# A nanobody against a bacterial DUF192 domain-containing protein

Target sequence: MKPDSPPSLAWARLWLRTAGWLLCALVLASCNHKTTRPAVLPAETEKAASAAPEESDMQPQMNLAKTSVTLTTPDGRQMTLIAQIASSEPEKAKGLMYRSSLPESEGMLFPYDHEEELGFYMANCYISLDMIFMNRDKVVIGIMKRAKPMDPTVLTIGKPSQYVLEVNGGFTDRHNIAVGTRLAWDSGKGAP

Starting nanobody (VHH) sequence: QVQLQESGGGLVQPGGSLRLSCAASGRTISGYPASWFRQAPGKEREFVATATASGGKTFYADSVQGRFTVSRDNAKNTVYLQMNSLKPEDTAVYYCAIGRGLHRALVFLYWGQGTQVTVSS

Predicted complex (target, then binder):
Amino acid sequence: MKPDSPPSLAWARLWLRTAGWLLCALVLASCNHKTTRPAVLPAETEKAASAAPEESDMQPQMNLAKTSVTLTTPDGRQMTLIAQIASSEPEKAKGLMYRSSLPESEGMLFPYDHEEELGFYMANCYISLDMIFMNRDKVVIGIMKRAKPMDPTVLTIGKPSQYVLEVNGGFTDRHNIAVGTRLAWDSGKGAP
Amino acid sequence: QVQLQESGGGLVQPGGSLRLSCAASGRTISGYPASWFRQAPGKEREFVATATASGGKTFYADSVQGRFTVSRDNAKNTVYLQMNSLKPEDTAVYYCAIGRGLHRALVFLYWGQGTQVTVSS
Repeated sequence: MKPDSPPSLAWARLWLRTAGWLLCALVLASCNHKTTRPAVLPAETEKAASAAPEESDMQPQMNLAKTSVTLTTPDGRQMTLIAQIASSEPEKAKGLMYRSSLPESEGMLFPYDHEEELGFYMANCYISLDMIFMNRDKVVIGIMKRAKPMDPTVLTIGKPSQYVLEVNGGFTDRHNIAVGTRLAWDSGKGAP
Repeated sequence: QVQLQESGGGLVQPGGSLRLSCAASGRTISGYPASWFRQAPGKEREFVATATASGGKTFYADSVQGRFTVSRDNAKNTVYLQMNSLKPEDTAVYYCAIGRGLHRALVFLYWGQGTQVTVSS
């Protein structure tokens, strides 16, 4: 039984700061695929999730790594934006919360290790967002348009995704971004 | 490992009620968000309701708001969906899901097998 890789660096720091924890996970070389489920859900992380936010936690996160993202529509049109990358679980949890604006040419990328059913909601988001869901091949398979600010409804597309790009609400209509659009970015900057 | 078993589905007349249960084994689930989804034939799975960790808050899809209530009993390691004023469009297989994540971003890692709800006159 071999232990799985530890969580990302930010996840590990959160773990340690919230009072130690345990929580672990397995596999052989031919492995595989084992596993879209190595994630043991640590109690300390969930405990932090249920806590009331501190005042410092109610500020937008502005200092995330960035990458250039190219979108290519099925008819061959291309455009580029700059996405901040929410790599760790705490970064994904905050996302674009507390932002008062988001430039049209910017977004936030949420990469995951495997295709899973993902859910997002708009709690503490002051601006409307389009959520662009992608499969493991970075092809758009669903879009939630103009998600309502502060709406606690969990938004899903009903099928597994591995990446989400959040952009200004209405972006996908203004730029005719559709299912089948392909995205590309430099995976060496903390995004797979 | 977490295993989830839904129960309580069945055939019911429009306007009727059902209570679904999702019993978890293998791990205590009180520290994790628990959600209900449904899938009608030929449609994508859609969100129905979620209860946050520790039972603090609940959230509902617009189509069920005011009719459905999600709750949990941590002592029984079980999540419930009370469905009232059922309509034919509520006909679907209902799934329980347990996820991880904080605030805006959830990953649903464990799913039950589903229980059929049929609303028909």

The site combined the target's strand from Leu118 to Phe120, the loop residues flanking it, a helical patch around Ala93 and a loop running through Pro152 and Val154. The binder's CDR3 paired with the target's backbone from Glu117 to Tyr121, while CDR2 and framework residues lay against the Pro152 loop.

All structures and binding outcomes here were computed, and none was measured. Numbering is sequential along each chain and follows no antibody scheme. Substituted residues always belong to the binder, and the residues they contact belong to the target. Each round was compared with the parent, the best design up to that point.

## CDR1, CDR2 and the target's strand

Round 1 made P33D in CDR1, where Pro33 only grazed the target's Glu46. Predicted binding stayed about level, and the parent was kept. Asp33 hydrogen-bonded to Tyr121, but the pose shifted, costing the binder's Arg100 its salt bridge with Glu89 and its His103 a backbone hydrogen bond to Tyr121. Gains and losses may have cancelled.

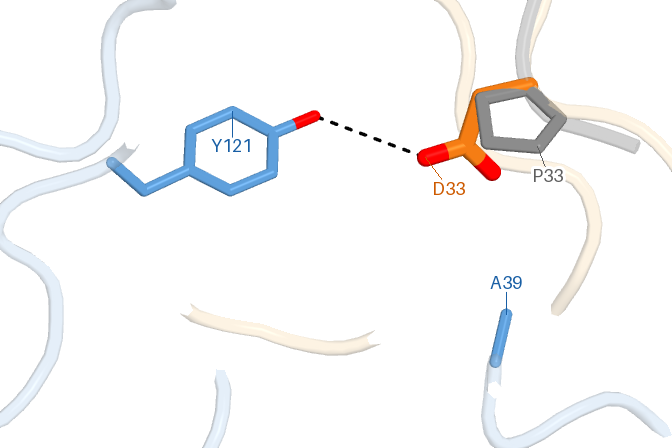
P33D with the target's Ala39 and Tyr121, showing the old side chain in gray, the new one in orange and target residues in blue. Only one of the repeated predictions is pictured each time, with dashes for its possible hydrogen bonds; the description keeps to bonds found in a majority of the models.

Round 2 paired F59S with V107I. Phe59 had rested on Pro152, and Val107 on Tyr112 and Glu116. Predicted binding hardly moved, so neither was retained. Ser59 added a hydrogen bond to the backbone of Pro152, and Ile107 reached Leu118, without evident net benefit.

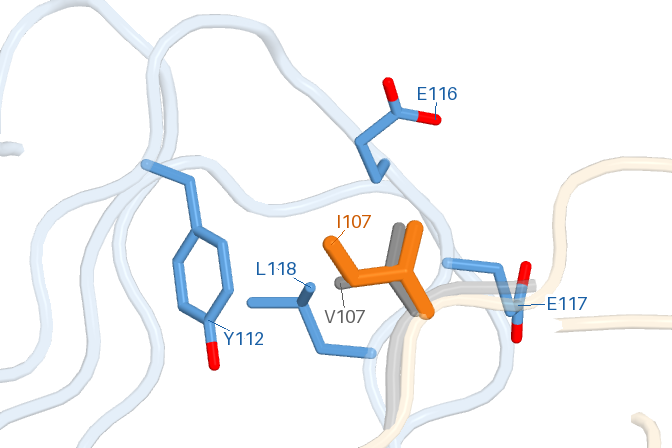
V107I with the target's Tyr112, Glu116, Glu117 and Leu118.

## CDR3 beside the target's Ala93 helix

Round 3 combined R100N and R104K. Arg100 formed a salt bridge with Glu89. Arg104 formed one with Glu166, lay against Met97 and Cys125, and made backbone hydrogen bonds with Ala93 and Tyr121. Predicted binding was far weaker, and no reliable pose emerged. Asparagine removes a charge, and lysine lacks arginine's reach and spread of hydrogen-bond donors, so either could have been responsible.

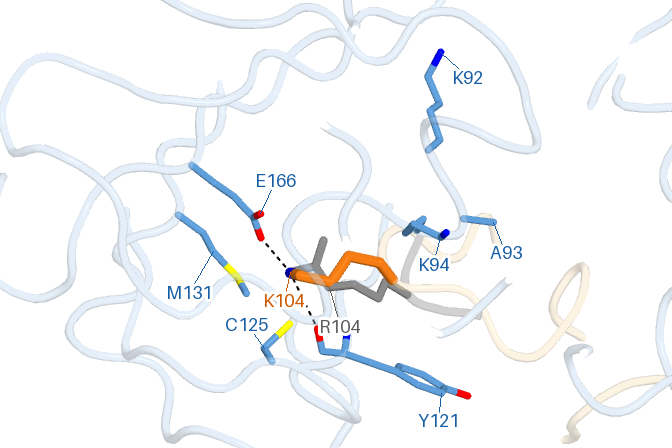
R104K with the target's Ala93, Tyr121, Cys125 and Glu166.

Round 4 tested L102H at a leucine that touched Thr45, Ala49 and Ala93. The variant was predicted to bind more weakly and could not be placed with confidence. A rigid, polar ring may fit poorly among these small side chains.

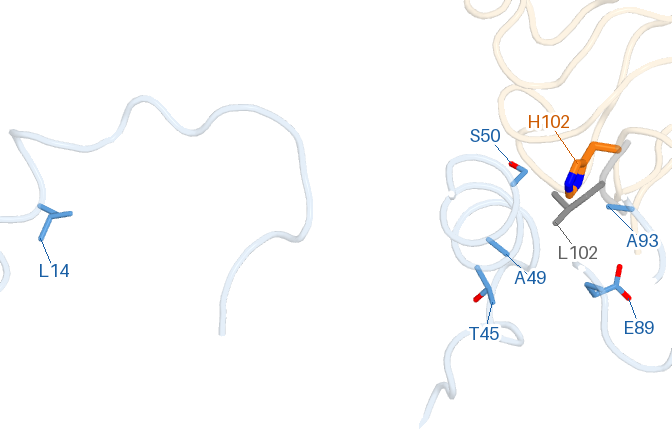
L102H with the target's Thr45, Ala49, Glu89 and Ala93.

Round 5 changed the same leucine by L102A, together with F59S at the phenylalanine on Pro152. Predicted binding was stronger, and this became the parent. Ser59 hydrogen-bonded to the Pro152 backbone, while Ala102 only brushed Ala93. The binder's Val107 and Phe108 both gained contact with Leu118. A smaller residue at 102 may have let CDR3 settle against the strand, although L102A was never tested alone.

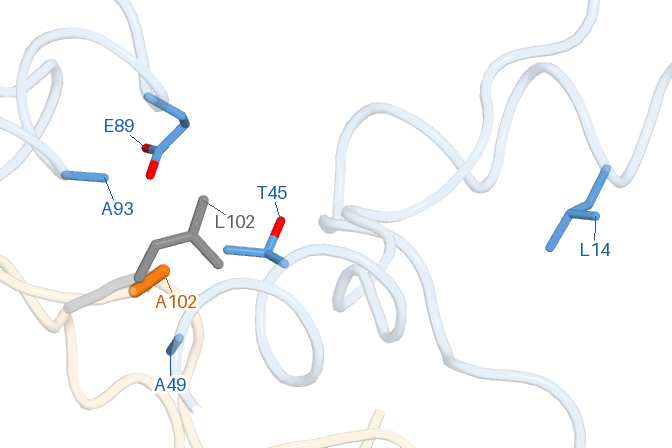
L102A with the target's Thr45, Ala49 and Ala93.

## Along the CDR3 strand

Round 6 introduced H103P and V107Y. His103 touched Ala93 and made a backbone hydrogen bond to Tyr121, while Val107 sat against Tyr112, Glu116 and Leu118. Predicted binding fell sharply, leaving no trustworthy pose. Proline constrains the backbone and lacks an amide hydrogen, and tyrosine is much bulkier than valine. Either could have upset the strand pairing.

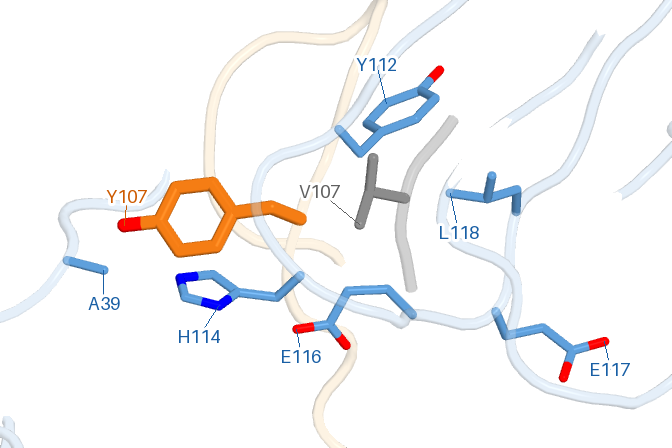
V107Y, laid onto the parent's pose, with the target's Tyr112, Glu116 and Leu118.

In round 7, L109F replaced a leucine lying against Glu116. The model gave weaker binding. Phe109 contacted Leu41 instead, the pose moved, and the binder's Phe108 lost Leu118. The larger ring may have drawn this end of CDR3 away from the strand.

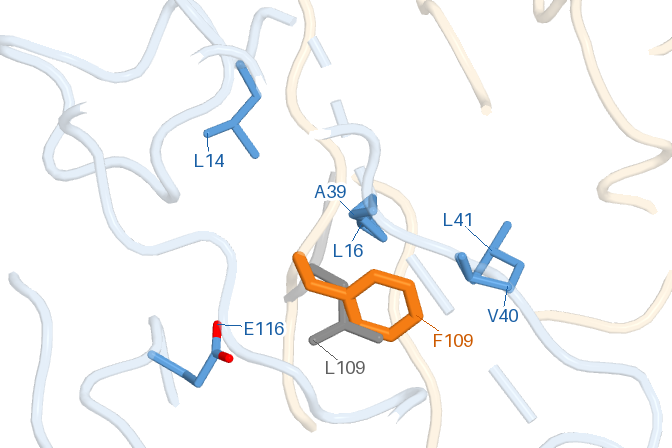
L109F with the target's Val40, Leu41 and Glu116.

## Around the target's Tyr121 and Val154

Round 8 joined P33D to T52R. Pro33 had no consistent partner in this parent, and Thr52 scarcely reached Glu46. Predicted binding was much stronger, and both substitutions were carried forward. In a shifted pose, Asp33 hydrogen-bonded to Tyr121 and Arg52 lay against it. The binder's Thr50 also gained Val154 and its Ser59 gained Thr153, although CDR3 lost its Leu118 contacts and one hydrogen bond. Since P33D alone had been neutral on the starting design, the two residues may have cooperated in holding the tyrosine.

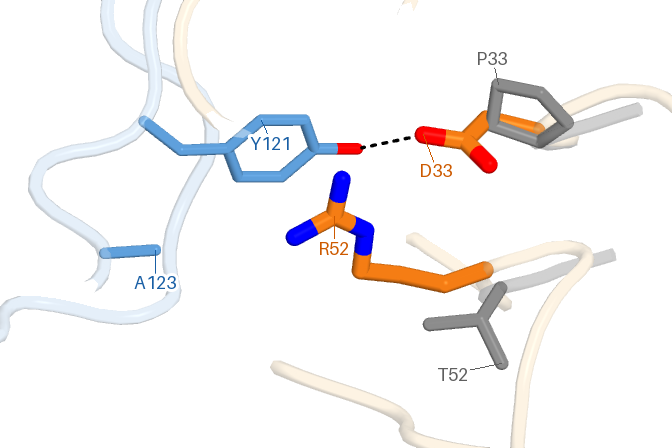
T52R and P33D with the target's Tyr121 and Ala123.

Round 9 made R104M and L106H. Arg104 still bridged to Glu166 and contacted Ala93, Lys94, Met97, Tyr121 and Cys125. Leu106 paired with the Gly119 backbone and touched Tyr121 and Val154. Binding was predicted to be far weaker, with no dependable pose. Methionine cannot form the salt bridge, and histidine brings polarity to a largely nonpolar contact, so both were plausible causes.

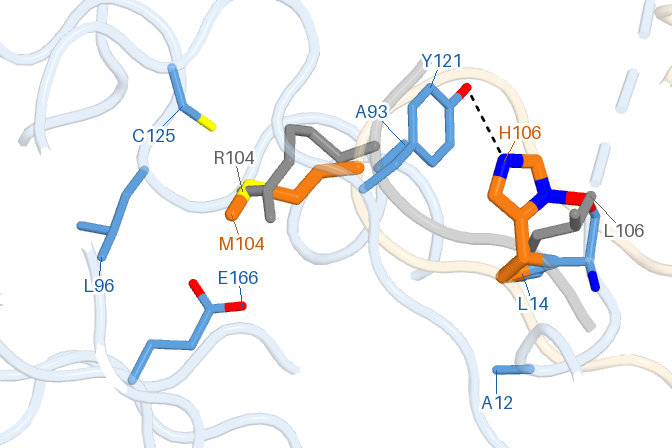
R104M and L106H with the target's Ala93, Tyr121, Cys125 and Glu166.

Round 10 combined T50W and F108Y. Both old residues touched Val154, and Phe108 also lay on Glu117 and paired with its backbone. The result was a large loss of predicted binding. Tyr108 kept those contacts and added Gly119, but Trp50 only skimmed Tyr121. The pose shifted, and the binder's Asp33 and Arg52 both lost that tyrosine. Crowding by tryptophan is a reasonable guess, though the added hydroxyl at 108 may have contributed.

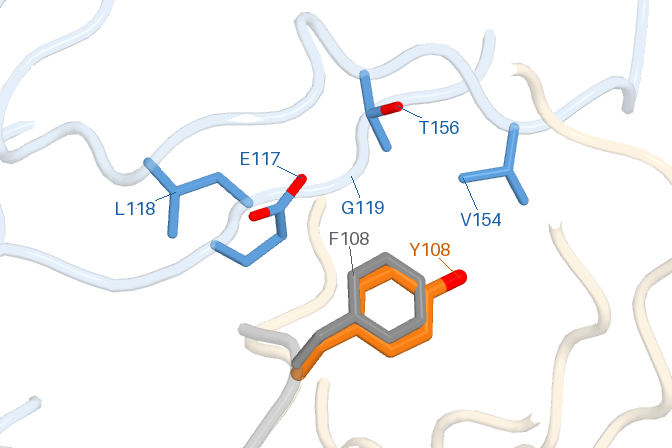
F108Y with the target's Glu117, Gly119 and Val154.

In round 11, T50G removed the side chain that met Val154. Predicted binding was much weaker. Gly50 made no lasting contact, and glycine may also have loosened the binder's own strand. Together with round 10, this suggested that the position suits a modest side chain.

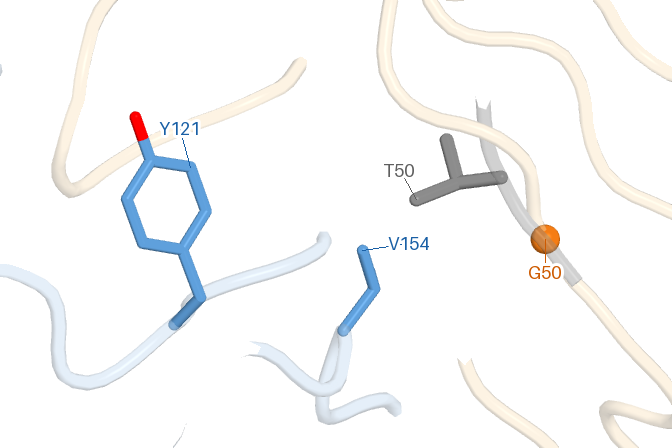
T50G with the target's Tyr121 and Val154.

## CDR3 side chains and their CDR1 neighbours

Round 12 tested R104V alone, replacing the arginine that ran past Met97 and Cys125 to Glu166. Predicted binding dropped steeply, and no convincing pose remained. Valine offers neither length nor charge. With the lysine and methionine variants, this pointed to a need for arginine's particular reach and hydrogen bonding.

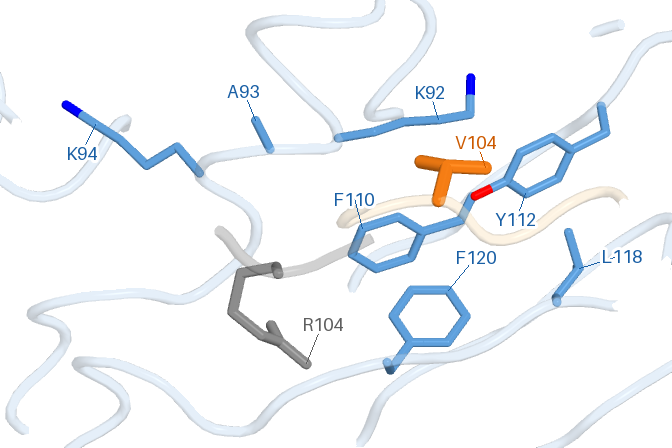
R104V, laid onto the parent's pose, with the target's Lys92, Ala93, Lys94 and Phe120.

Round 13 made F108H at the ring lying between Glu117 and Val154. The variant was modelled as binding far more weakly, and its pose was uncertain. Histidine is smaller and more polar, so it probably covered Val154 less well. Both rings tried here added polarity, though only histidine was tested alone.

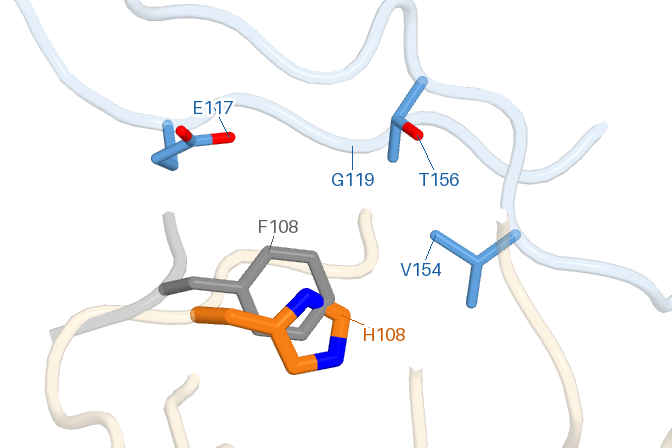
F108H, laid onto the parent's pose, with the target's Glu117, Gly119, Val154 and Thr156.

In round 14, D33V replaced the aspartate hydrogen-bonded to Tyr121. Weaker binding was predicted. Val33 found no stable partner, and the binder's Arg52 lost Tyr121 while its Ser59 lost Thr153. This supported the idea that Asp33 helped position CDR2 once Arg52 was present.

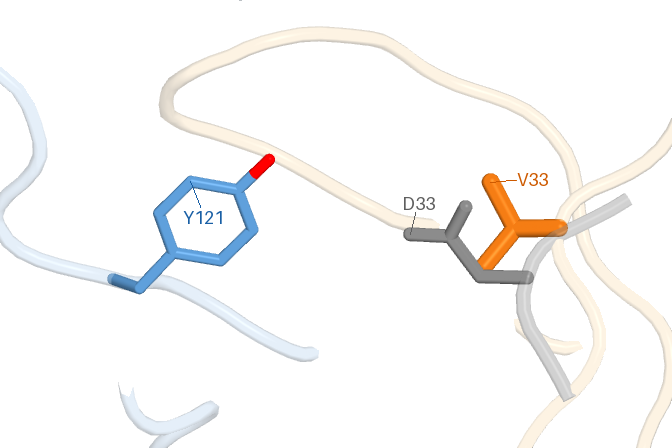
D33V with the target's Tyr121.

Round 15 tried A105T, where the alanine sat against Lys92 and Phe120. Predicted binding came out stronger, making this the new parent. Thr105 kept both contacts, and the binder's Phe108 regained Leu118. Threonine branches at its beta carbon and favors extended backbones, so it may have steadied the CDR3 strand while filling a little more space.

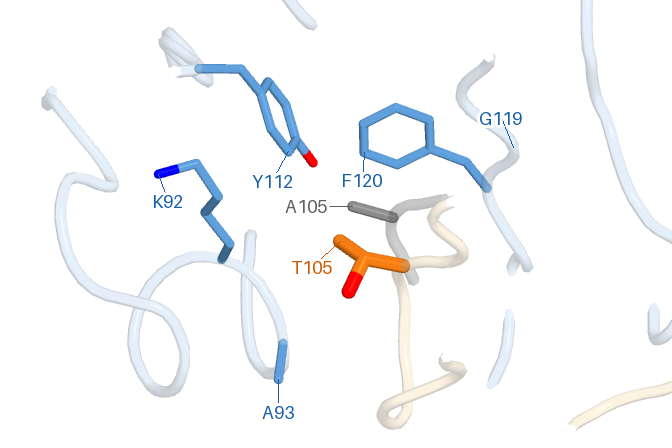
A105T with the target's Lys92, Ala93 and Phe120.

## The CDR1 rim and the Tyr121 contacts

Round 16 made S30D at a serine hydrogen-bonded to the target's Glu44. Predicted binding was essentially unchanged, and the parent stayed. The pose shifted and Asp30 had no regular contact, suggesting that this peripheral hydrogen bond contributed little.

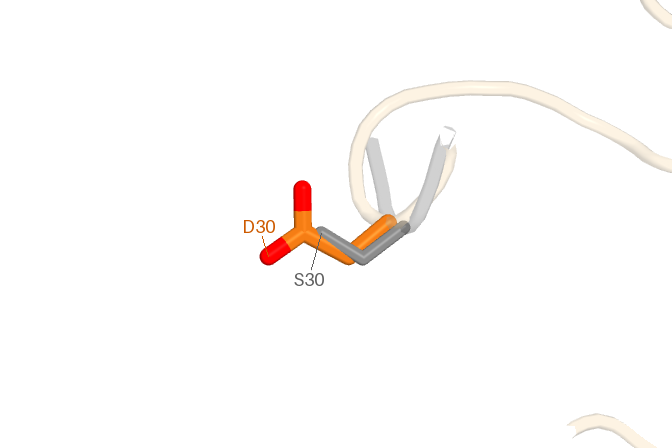
S30D, with no target residue near enough to be drawn.

Round 17 paired D33S with L106F. Asp33 bonded to Tyr121, while Leu106 touched Gly119, Tyr121 and Val154. Predicted binding was far weaker. Phe106 kept the leucine's contacts, but Ser33 lost the tyrosine, the pose moved, and the binder's Ser59 left Thr153. Losing aspartate probably hurt, as in round 14, and the bulkier ring may have added to the cost.

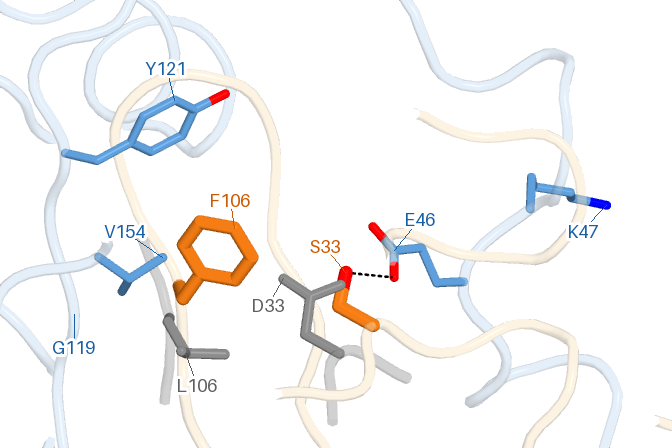
L106F and D33S with the target's Gly119, Tyr121 and Val154.

## The whole interface

The best design came from round 15 and carried P33D, T52R, F59S, L102A and A105T. It was predicted to bind much more strongly than the starting nanobody, with a confidently modelled interface.

Final sequence: QVQLQESGGGLVQPGGSLRLSCAASGRTISGYDASWFRQAPGKEREFVATARASGGKTSYADSVQGRFTVSRDNAKNTVYLQMNSLKPEDTAVYYCAIGRGAHRTLVFLYWGQGTQVTVSS

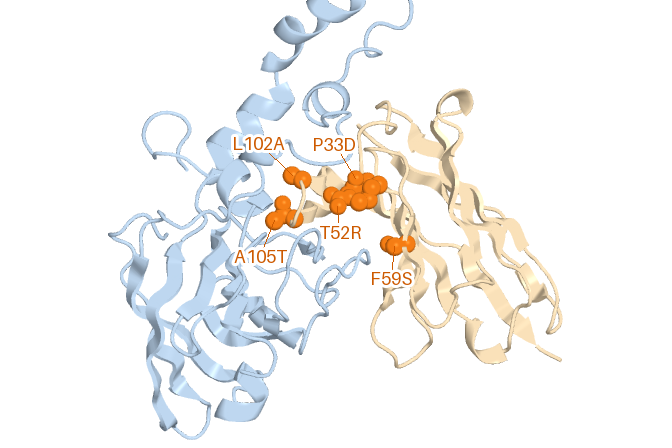
The final complex, with the target in pale blue, the binder in pale orange and side chains that differ from the start as orange spheres.

The predictions favor a binder whose CDR3 pairs with the target's backbone at Glu117, Gly119 and Tyr121. Along that strand, they favor arginine at binder position 104 to reach Glu166, threonine at 105 against Lys92 and Phe120, and phenylalanine at 108 against Val154. Leucine at 106 and valine or isoleucine at 107 also fit, though these positions were only changed in pairs.

Outside CDR3, the preferred arrangement has the binder's Asp33 and Arg52 together on the target's Tyr121, with a compact Thr50 on Val154. Alanine at 102 with serine at 59 was also favored, while position 30 appeared tolerant.

The modelled results argue against replacing the binder's Arg104 or Asp33, removing the side chain at 50, placing histidine at 102 or 108, or placing phenylalanine at 109. Paired substitutions also cast doubt on tryptophan at 50, proline at 103 and rings at 106 or 107.